Sequence variants of a minibinder against archease

The target was the protein archease, modelled with this sequence: MKMKEAGFRFKDHTADILIESWGKDLNEAFEQSALSVMAIISPDLNKIKSEVSKKIALKAEDKEALLFDFLSEFLYIFDVENLIFKTVKVNYIKKTNSNYEISAIAKGEKFNLEKHEIGTEVKAITYSQMKIEENEEKTEINLVVDI

The starting 73-residue minibinder had this sequence: MFREALAEARRKLRALEASGEDPELARKMRRLVQHHARRFEAVQRDGIPPGRKRRKEQAMVDRLQGRTAELLA

Structure prediction before any mutation:
Amino acid sequence: MKMKEAGFRFKDHTADILIESWGKDLNEAFEQSALSVMAIISPDLNKIKSEVSKKIALKAEDKEALLFDFLSEFLYIFDVENLIFKTVKVNYIKKTNSNYEISAIAKGEKFNLEKHEIGTEVKAITYSQMKIEENEEKTEINLVVDI
Amino acid sequence: MFREALAEARRKLRALEASGEDPELARKMRRLVQHHARRFEAVQRDGIPPGRKRRKEQAMVDRLQGRTAELLA
Repeated sequence: MKMKEAGFRFKDHTADILIESWGKDLNEAFEQSALSVMAIISPDLNKIKSEVSKKIALKAEDKEALLFDFLSEFLYIFDVENLIFKTVKVNYIKKTNSNYEISAIAKGEKFNLEKHEIGTEVKAITYSQMKIEENEEKTEINLVVDI
Repeated sequence: MFREALAEARRKLRALEASGEDPELARKMRRLVQHHARRFEAVQRDGIPPGRKRRKEQAMVDRLQGRTAELLA
């Protein structure tokens, strides 16, 4: 059977972004990774005011799972509470017996289409290309997110 | 099982929507359900390292159930 002489169609296509984040230590690299997700959602963080605070406390079996869950929490809060954040401060990341734990505070405000830049929806954090490299001078994080 | 936990959350969402009593709560619950469904599908698509699959699914169930309880409290 021949195709129509002329036509078009749309096909589904998955898109992603590879994020590179860094800081002097694990805390700062996690902070920057979280801010990168906020910047994908709303590209100009300078337009966000620090009106409300959200505490984030999580446990995971290793650093990669902790990063995955930490970043996913920001997607959850955005989806349900409509909050975006200007600052993220990690109080600590520590290992206890069988888990890694993180405590952080994020400050921001409700997303407002008349005030904030409209970026891209982040559908999911992924383990794809996820890498956390620590040394005495800095920590670097790479990961892919689905958009 | 995550799919069973999601079905339970969807039942609760339908009850909220049918009551009409708190549209903002219904909206938040709908977004909660959508978020977890999307996260689960993304994890299935991109793959979890083989040694993490069972524990990760249980953690996702716990998260969904905990967040649902917190929202509806």

All structures and binding changes below reflect a model's prediction of each variant's interface, not measurements.

The first design carried Asp46Asn in binder helix 2 and was predicted to be neutral relative to the starting sequence, which served as the initial reference. Asp46 had no consistent partner, whereas Asn46 lay against target Thr126 and hydrogen-bonded to target Asp146. These contacts brought no evident advantage, and the change was not kept.

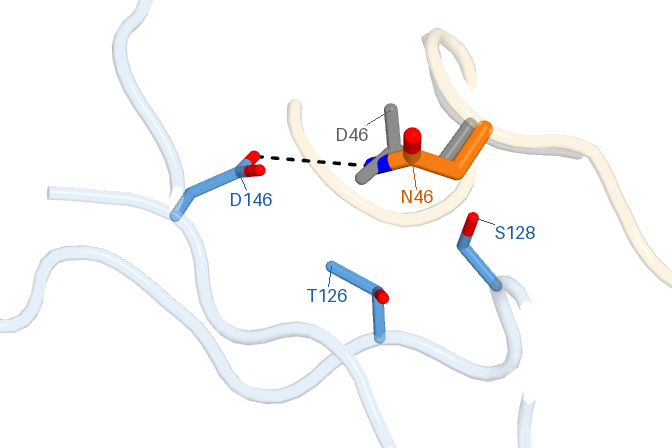
Asp46Asn, with the old side chain in gray, the new one in orange, and target Thr126, Ser128 and Asp146 in blue. Each close-up shows one of several predicted models, with close polar atoms joined by dashes; the text counts only contacts that most of the models share.

Lys28Tyr, also in helix 2, was predicted to be deleterious. Lys28 had rested on target Val80 and formed a salt bridge with target Glu81, but the tyrosine variant could not be placed reliably on the target. Loss of the charge pair may have contributed, and lysine was retained.

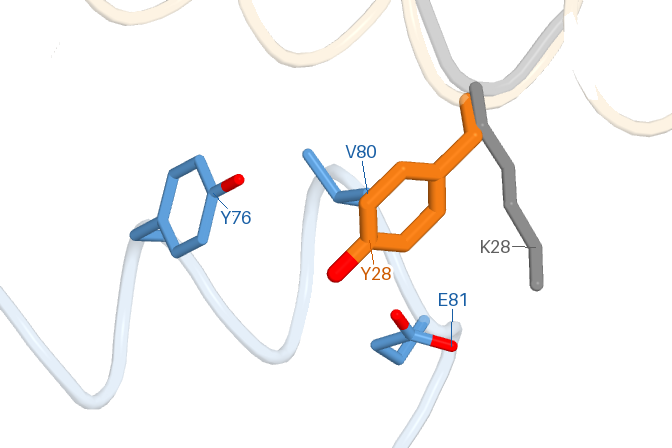
Lys28Tyr superimposed on the reference pose, with target Tyr76, Val80 and Glu81.

A design combining His35Phe in helix 2 with Arg52Lys in helix 3 was about as likely to bind as the reference, by the model. Phe35 kept the histidine's contacts with target Leu75 and Tyr76 and added Ser72, but no longer touched or hydrogen-bonded to Asp79. Lys52 preserved the salt bridge to target Asp62, while binder Lys56 gained salt bridges to target Glu61 and Asp62 and lost its hydrogen bond to Tyr127. Neither change was carried forward.

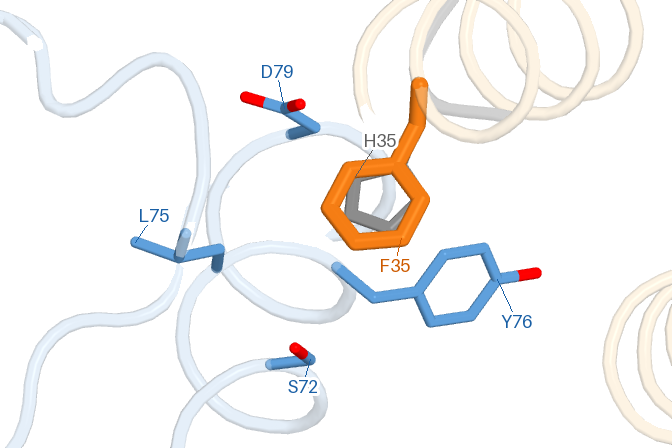
His35Phe beside target Ser72, Leu75, Tyr76 and Asp79.

With His35Leu, the model judged binding less likely, and the reference stood. No dependable binding arrangement emerged. Leucine has neither the ring that His35 laid against target Leu75 and Tyr76 nor a group able to hydrogen-bond to Asp79, so it may have been a poor match in both shape and polarity.

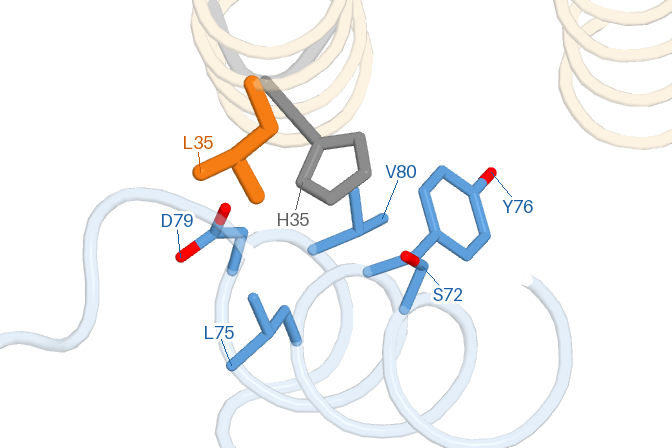
His35Leu overlaid on the reference pose, with target Ser72, Leu75, Tyr76, Asp79 and Val80.

Arg67Tyr in helix 3 was predicted to be deleterious and was set aside. Arg67 had paired with target Glu73 and lain against Tyr76. Tyrosine removed the positive charge, but the variant's position on the target was too uncertain to establish a cause.

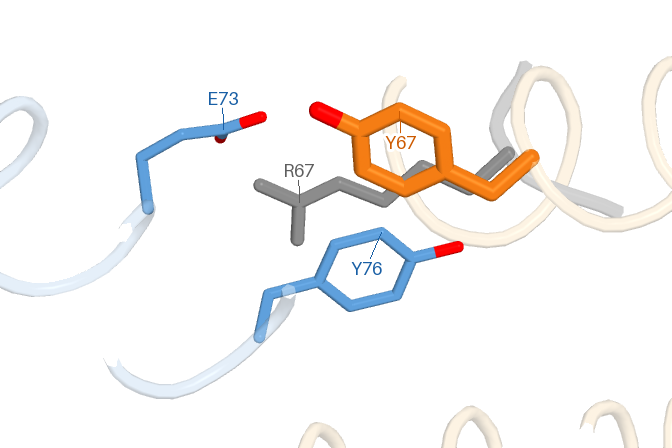
Arg67Tyr superimposed on the reference pose, with target Glu73 and Tyr76.

Arg39Gln in helix 2 made the design far more likely to bind, by the model. Arg39 had formed a salt bridge with target Asp69. Gln39 instead hydrogen-bonded to target Ser72 and the backbone of Ile125 and packed against Ala124, linking a target helix to a strand. Binder Asp46 gained packing and a backbone hydrogen bond at target Tyr127, while binder Lys56 lost its hydrogen bond to that tyrosine and reached target Phe68. A shorter, neutral amide that can both donate and accept hydrogen bonds probably suited this site better than arginine. This design became the reference.

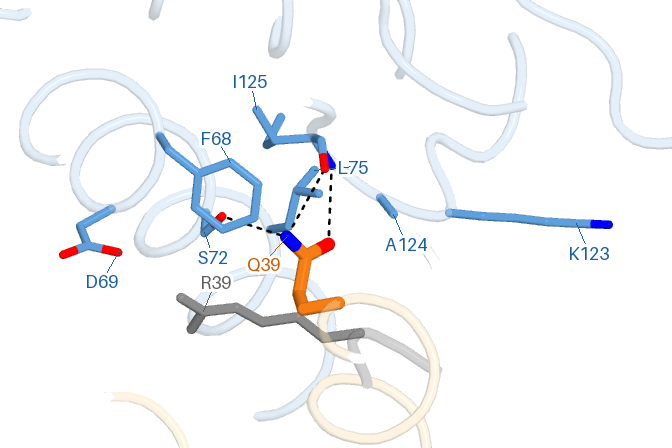
Arg39Gln among target Phe68, Asp69, Ser72, Leu75, Lys123, Ala124 and Ile125.

His35Phe, made alone in the new reference, was predicted to be deleterious. Both rings contacted target Ser72, Leu75 and Tyr76, so the contacts did not explain the difference. Histidine stayed.

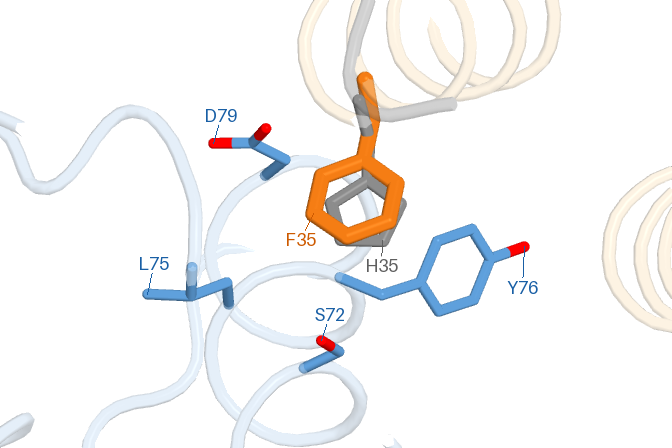
His35Phe with target Ser72, Leu75, Tyr76 and Asp79.

The next design introduced Arg67His, which the model predicted to be beneficial. His67 replaced the salt bridge to target Glu73 with a hydrogen bond and remained against Tyr76. Binder Lys56 regained its hydrogen bond to target Tyr127, and binder Arg63 gained packing against target Asp69. A compact polar ring may have served both neighbours of position 67 with less flexibility to give up than arginine. The reference now carried Gln39 and His67.

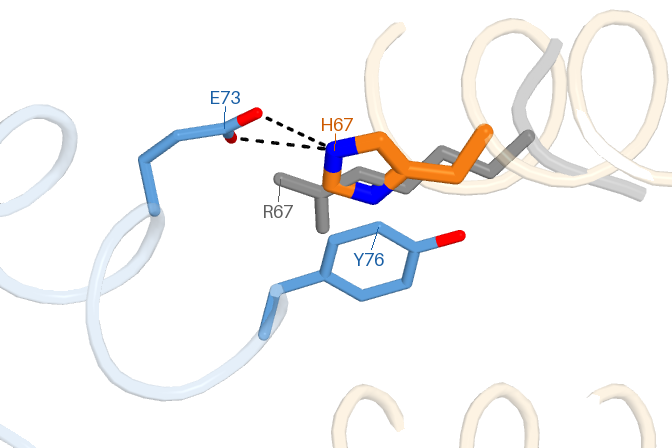
Arg67His beside target Glu73 and Tyr76.

Together, Leu32Tyr and Gln39Trp in helix 2 were predicted to be strongly deleterious. Leu32 had lain against target Tyr76, and Gln39 had linked target Ser72 to the Ile125 backbone, but the model found no reliable complex with the larger residues. Tryptophan probably could not reproduce the glutamine's hydrogen bonds, although the effects of the two changes could not be separated. Both were dropped.

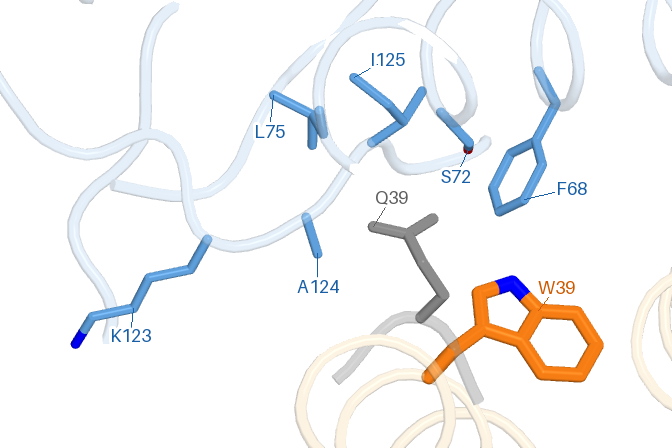
Gln39Trp overlaid on the reference pose, with target Phe68, Ser72, Leu75, Lys123, Ala124 and Ile125.

Pairing Arg31Ala in helix 2 with Arg52Lys left the predicted likelihood of binding essentially unchanged. Arg31 had held target Asp79 through packing, a salt bridge and a backbone hydrogen bond, whereas Ala31 simply sat against Asp79 and Val80. Lys52 maintained the pairing with target Asp62. Binder Arg27 gained a hydrogen bond to the target Val80 backbone, but binder Ile48 lost contact with target Tyr127 and binder Arg63 lost its salt bridge to target Asp69. Gains and losses may have cancelled, and the reference was retained.

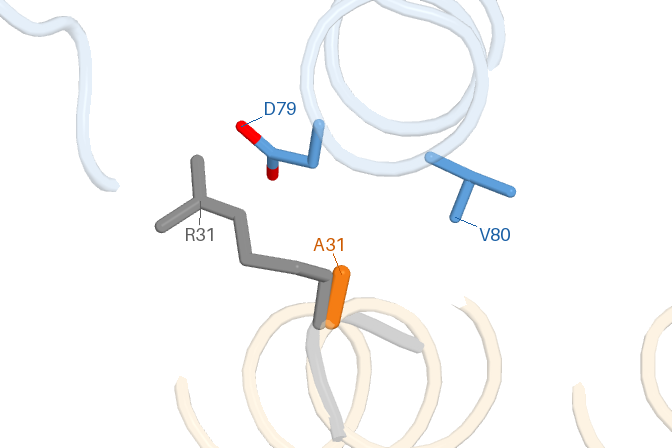
Arg31Ala beside target Asp79 and Val80.

By the model, a design with Ala42Trp in helix 2 was far less likely to bind. Ala42 had only grazed target Ala124, Ile125, Thr126 and Asp146, while the tryptophan pressed against target Thr14, Lys123 and Ala124. Binder Arg38 left target Glu121 and Lys123 for Asp79, and the contacts of binder His35 and Gln39 also shifted. The bulky ring seemed to displace its neighbours rather than fill spare room, and alanine was kept.

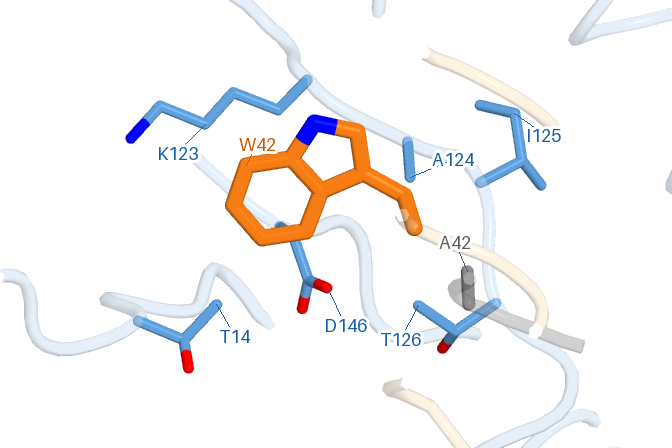
Ala42Trp among target Thr14, Lys123, Ala124, Ile125, Thr126 and Asp146.

Arg31Ala was then combined with Ile48Leu, in the loop between helices 2 and 3, and the pair was predicted to be beneficial. Ala31 again traded polar bonds for packing against target Asp79 and Val80, and Leu48 lay against target Tyr127 as isoleucine had. Binder Arg27 gained its hydrogen bond to the target Val80 backbone and binder Asp46 reached target Thr126, although binder His35 lost a hydrogen bond to target Asp79. Leucine's different branching may have fitted the tyrosine better, but neither change was tested alone. Both entered the reference.

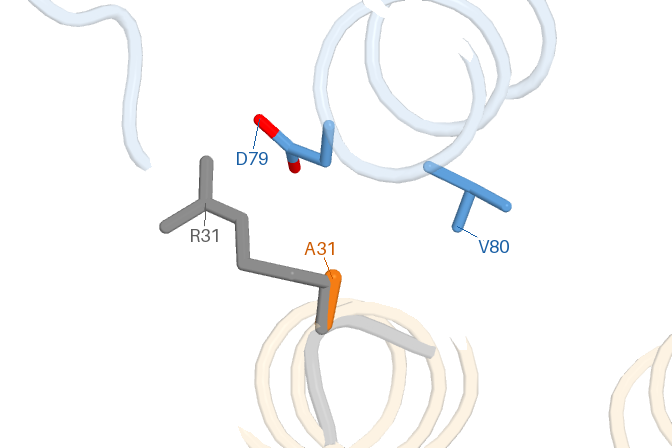
Arg31Ala with target Asp79 and Val80.

The model predicted Gln39Phe with Arg52Tyr to be strongly deleterious. Phe39 touched target Phe68 and Ser72 but lost both glutamine hydrogen bonds and the contacts with the target strand. Tyr52 replaced salt bridges to target Glu61 and Asp62 with packing and a hydrogen bond to Asp62. Binder Val43 and Asp46 also lost contact with target Tyr127 and Thr126, respectively. Either aromatic residue could have been responsible, since each replaced a well-matched polar group, and neither was kept.

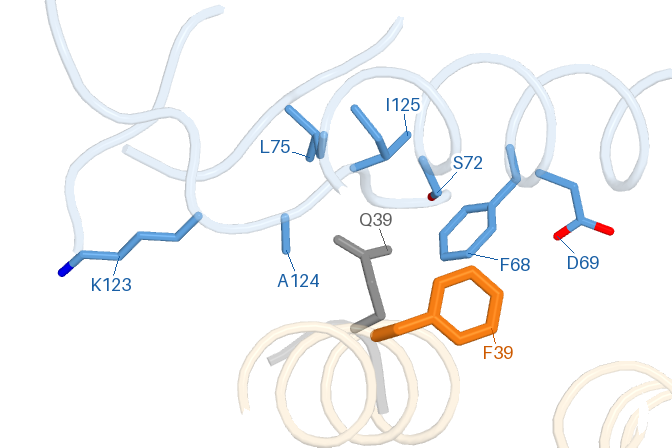
Gln39Phe among target Phe68, Asp69, Ser72, Leu75, Lys123, Ala124 and Ile125.

A design carrying Leu48Phe and His67Ile was far less likely to bind, according to the model. Phe48 found no stable partner in place of target Tyr127, and Ile67 stayed against target Tyr76 but could not hydrogen-bond to Glu73. Although binder Pro49 now touched target Tyr127, binder Val43 lost its packing there. Binder Asp46 lost its hydrogen bond to that residue's backbone and approached the like charge of target Asp146. This rearrangement could not be assigned to one change, and the reference stood.

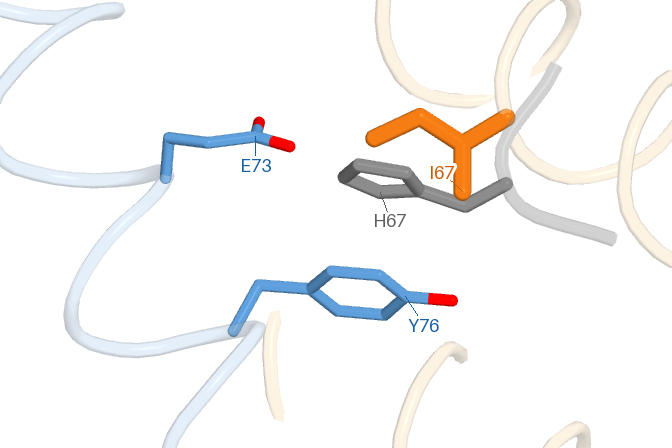
His67Ile beside target Glu73 and Tyr76.

Arg63Lys in helix 3 was predicted to be neutral and was not adopted. Arg63 had packed against target Asp69 and formed a salt bridge with Glu73, whereas lysine made only glancing contact with target Leu58 and Glu73. That salt bridge therefore appeared to contribute little.

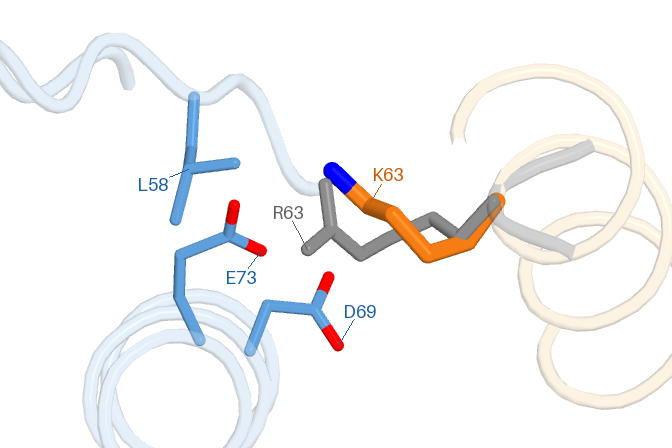
Arg63Lys with target Leu58, Asp69 and Glu73.

Arg55Met, in the same helix, lowered the modelled likelihood of binding. The arginine's salt bridge to target Glu61 gave way to a marginal contact. Binder Lys56 took up Glu61 but left target Phe68, and binder Asp46 lost its hold on target Thr126 and the Tyr127 backbone. The charge at position 55 may have helped keep these neighbouring contacts in place, and arginine was retained.

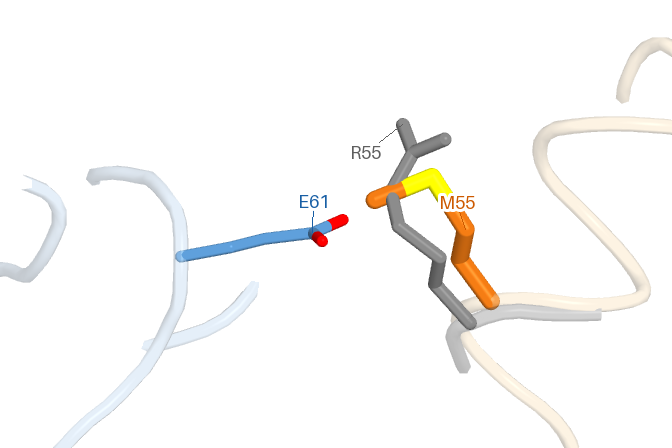
Arg55Met beside target Glu61.

His67Tyr was predicted to be deleterious and was not kept. Like histidine, tyrosine hydrogen-bonded to target Glu73 and lay against Tyr76, so its own contacts offered no explanation. Binder His36 gained contact with target Tyr76 and binder Arg27 bonded to the target Asp79 backbone, while binder Asp46 left target Thr126. The larger ring may have shifted how the binder sat.

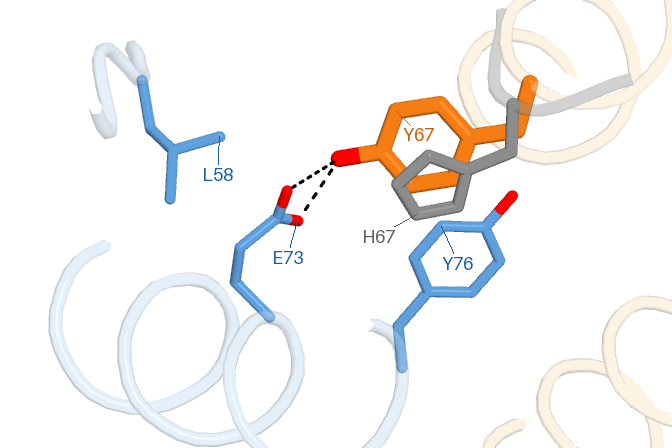
His67Tyr with target Leu58, Glu73 and Tyr76.

The best design overall carried Arg31Ala, Arg39Gln, Ile48Leu and Arg67His. By the model, it was far more likely to bind than the starting sequence, and its interface was predicted with confidence.

Its sequence was: MFREALAEARRKLRALEASGEDPELARKMRALVQHHARQFEAVQRDGLPPGRKRRKEQAMVDRLQGHTAELLA

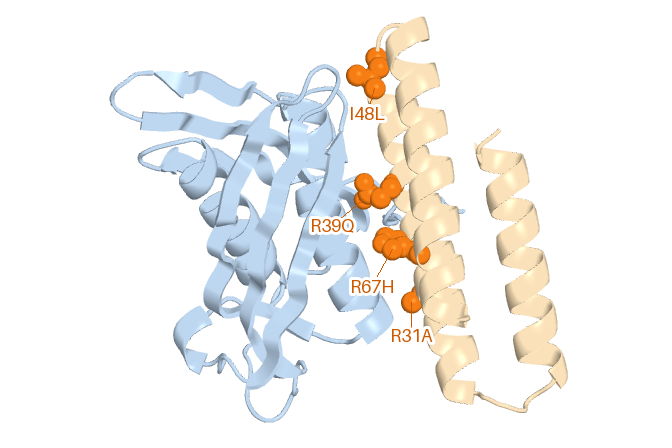
The final complex, with the target in pale blue, the binder in pale orange and the side chains that differ from the start as orange spheres.

Taken together, the predictions favored modestly sized polar side chains at two binder positions. The strongest evidence was for glutamine at 39, hydrogen-bonding to target Ser72 and the Ile125 backbone, followed by histidine at 67 against target Glu73 and Tyr76. Histidine was also preferred at 35, where it joined binder Leu32 against target Tyr76. Ala31 beside target Asp79 and Val80 and Leu48 against target Tyr127 were favored as a pair. Binder Val43, Asp46 and Lys56 also gathered around that tyrosine, and several disfavored designs lost contacts there or at target Thr126.

Positive charge was favored at binder positions 28 and 55, and arginine or lysine appeared to serve at 52, facing the target's acidic Glu61 and Asp62 loop. Salt bridges were not always preferred, however, since hydrogen-bonding residues did better at 39 and 67 and the bridge at 63 seemed dispensable. The predictions favored keeping position 42 small and avoiding tyrosine at 28 or 67 and leucine at 35. Aromatic residues at 32, 39, 48 and 52 and isoleucine at 67 also warranted caution, though each was seen only alongside another change.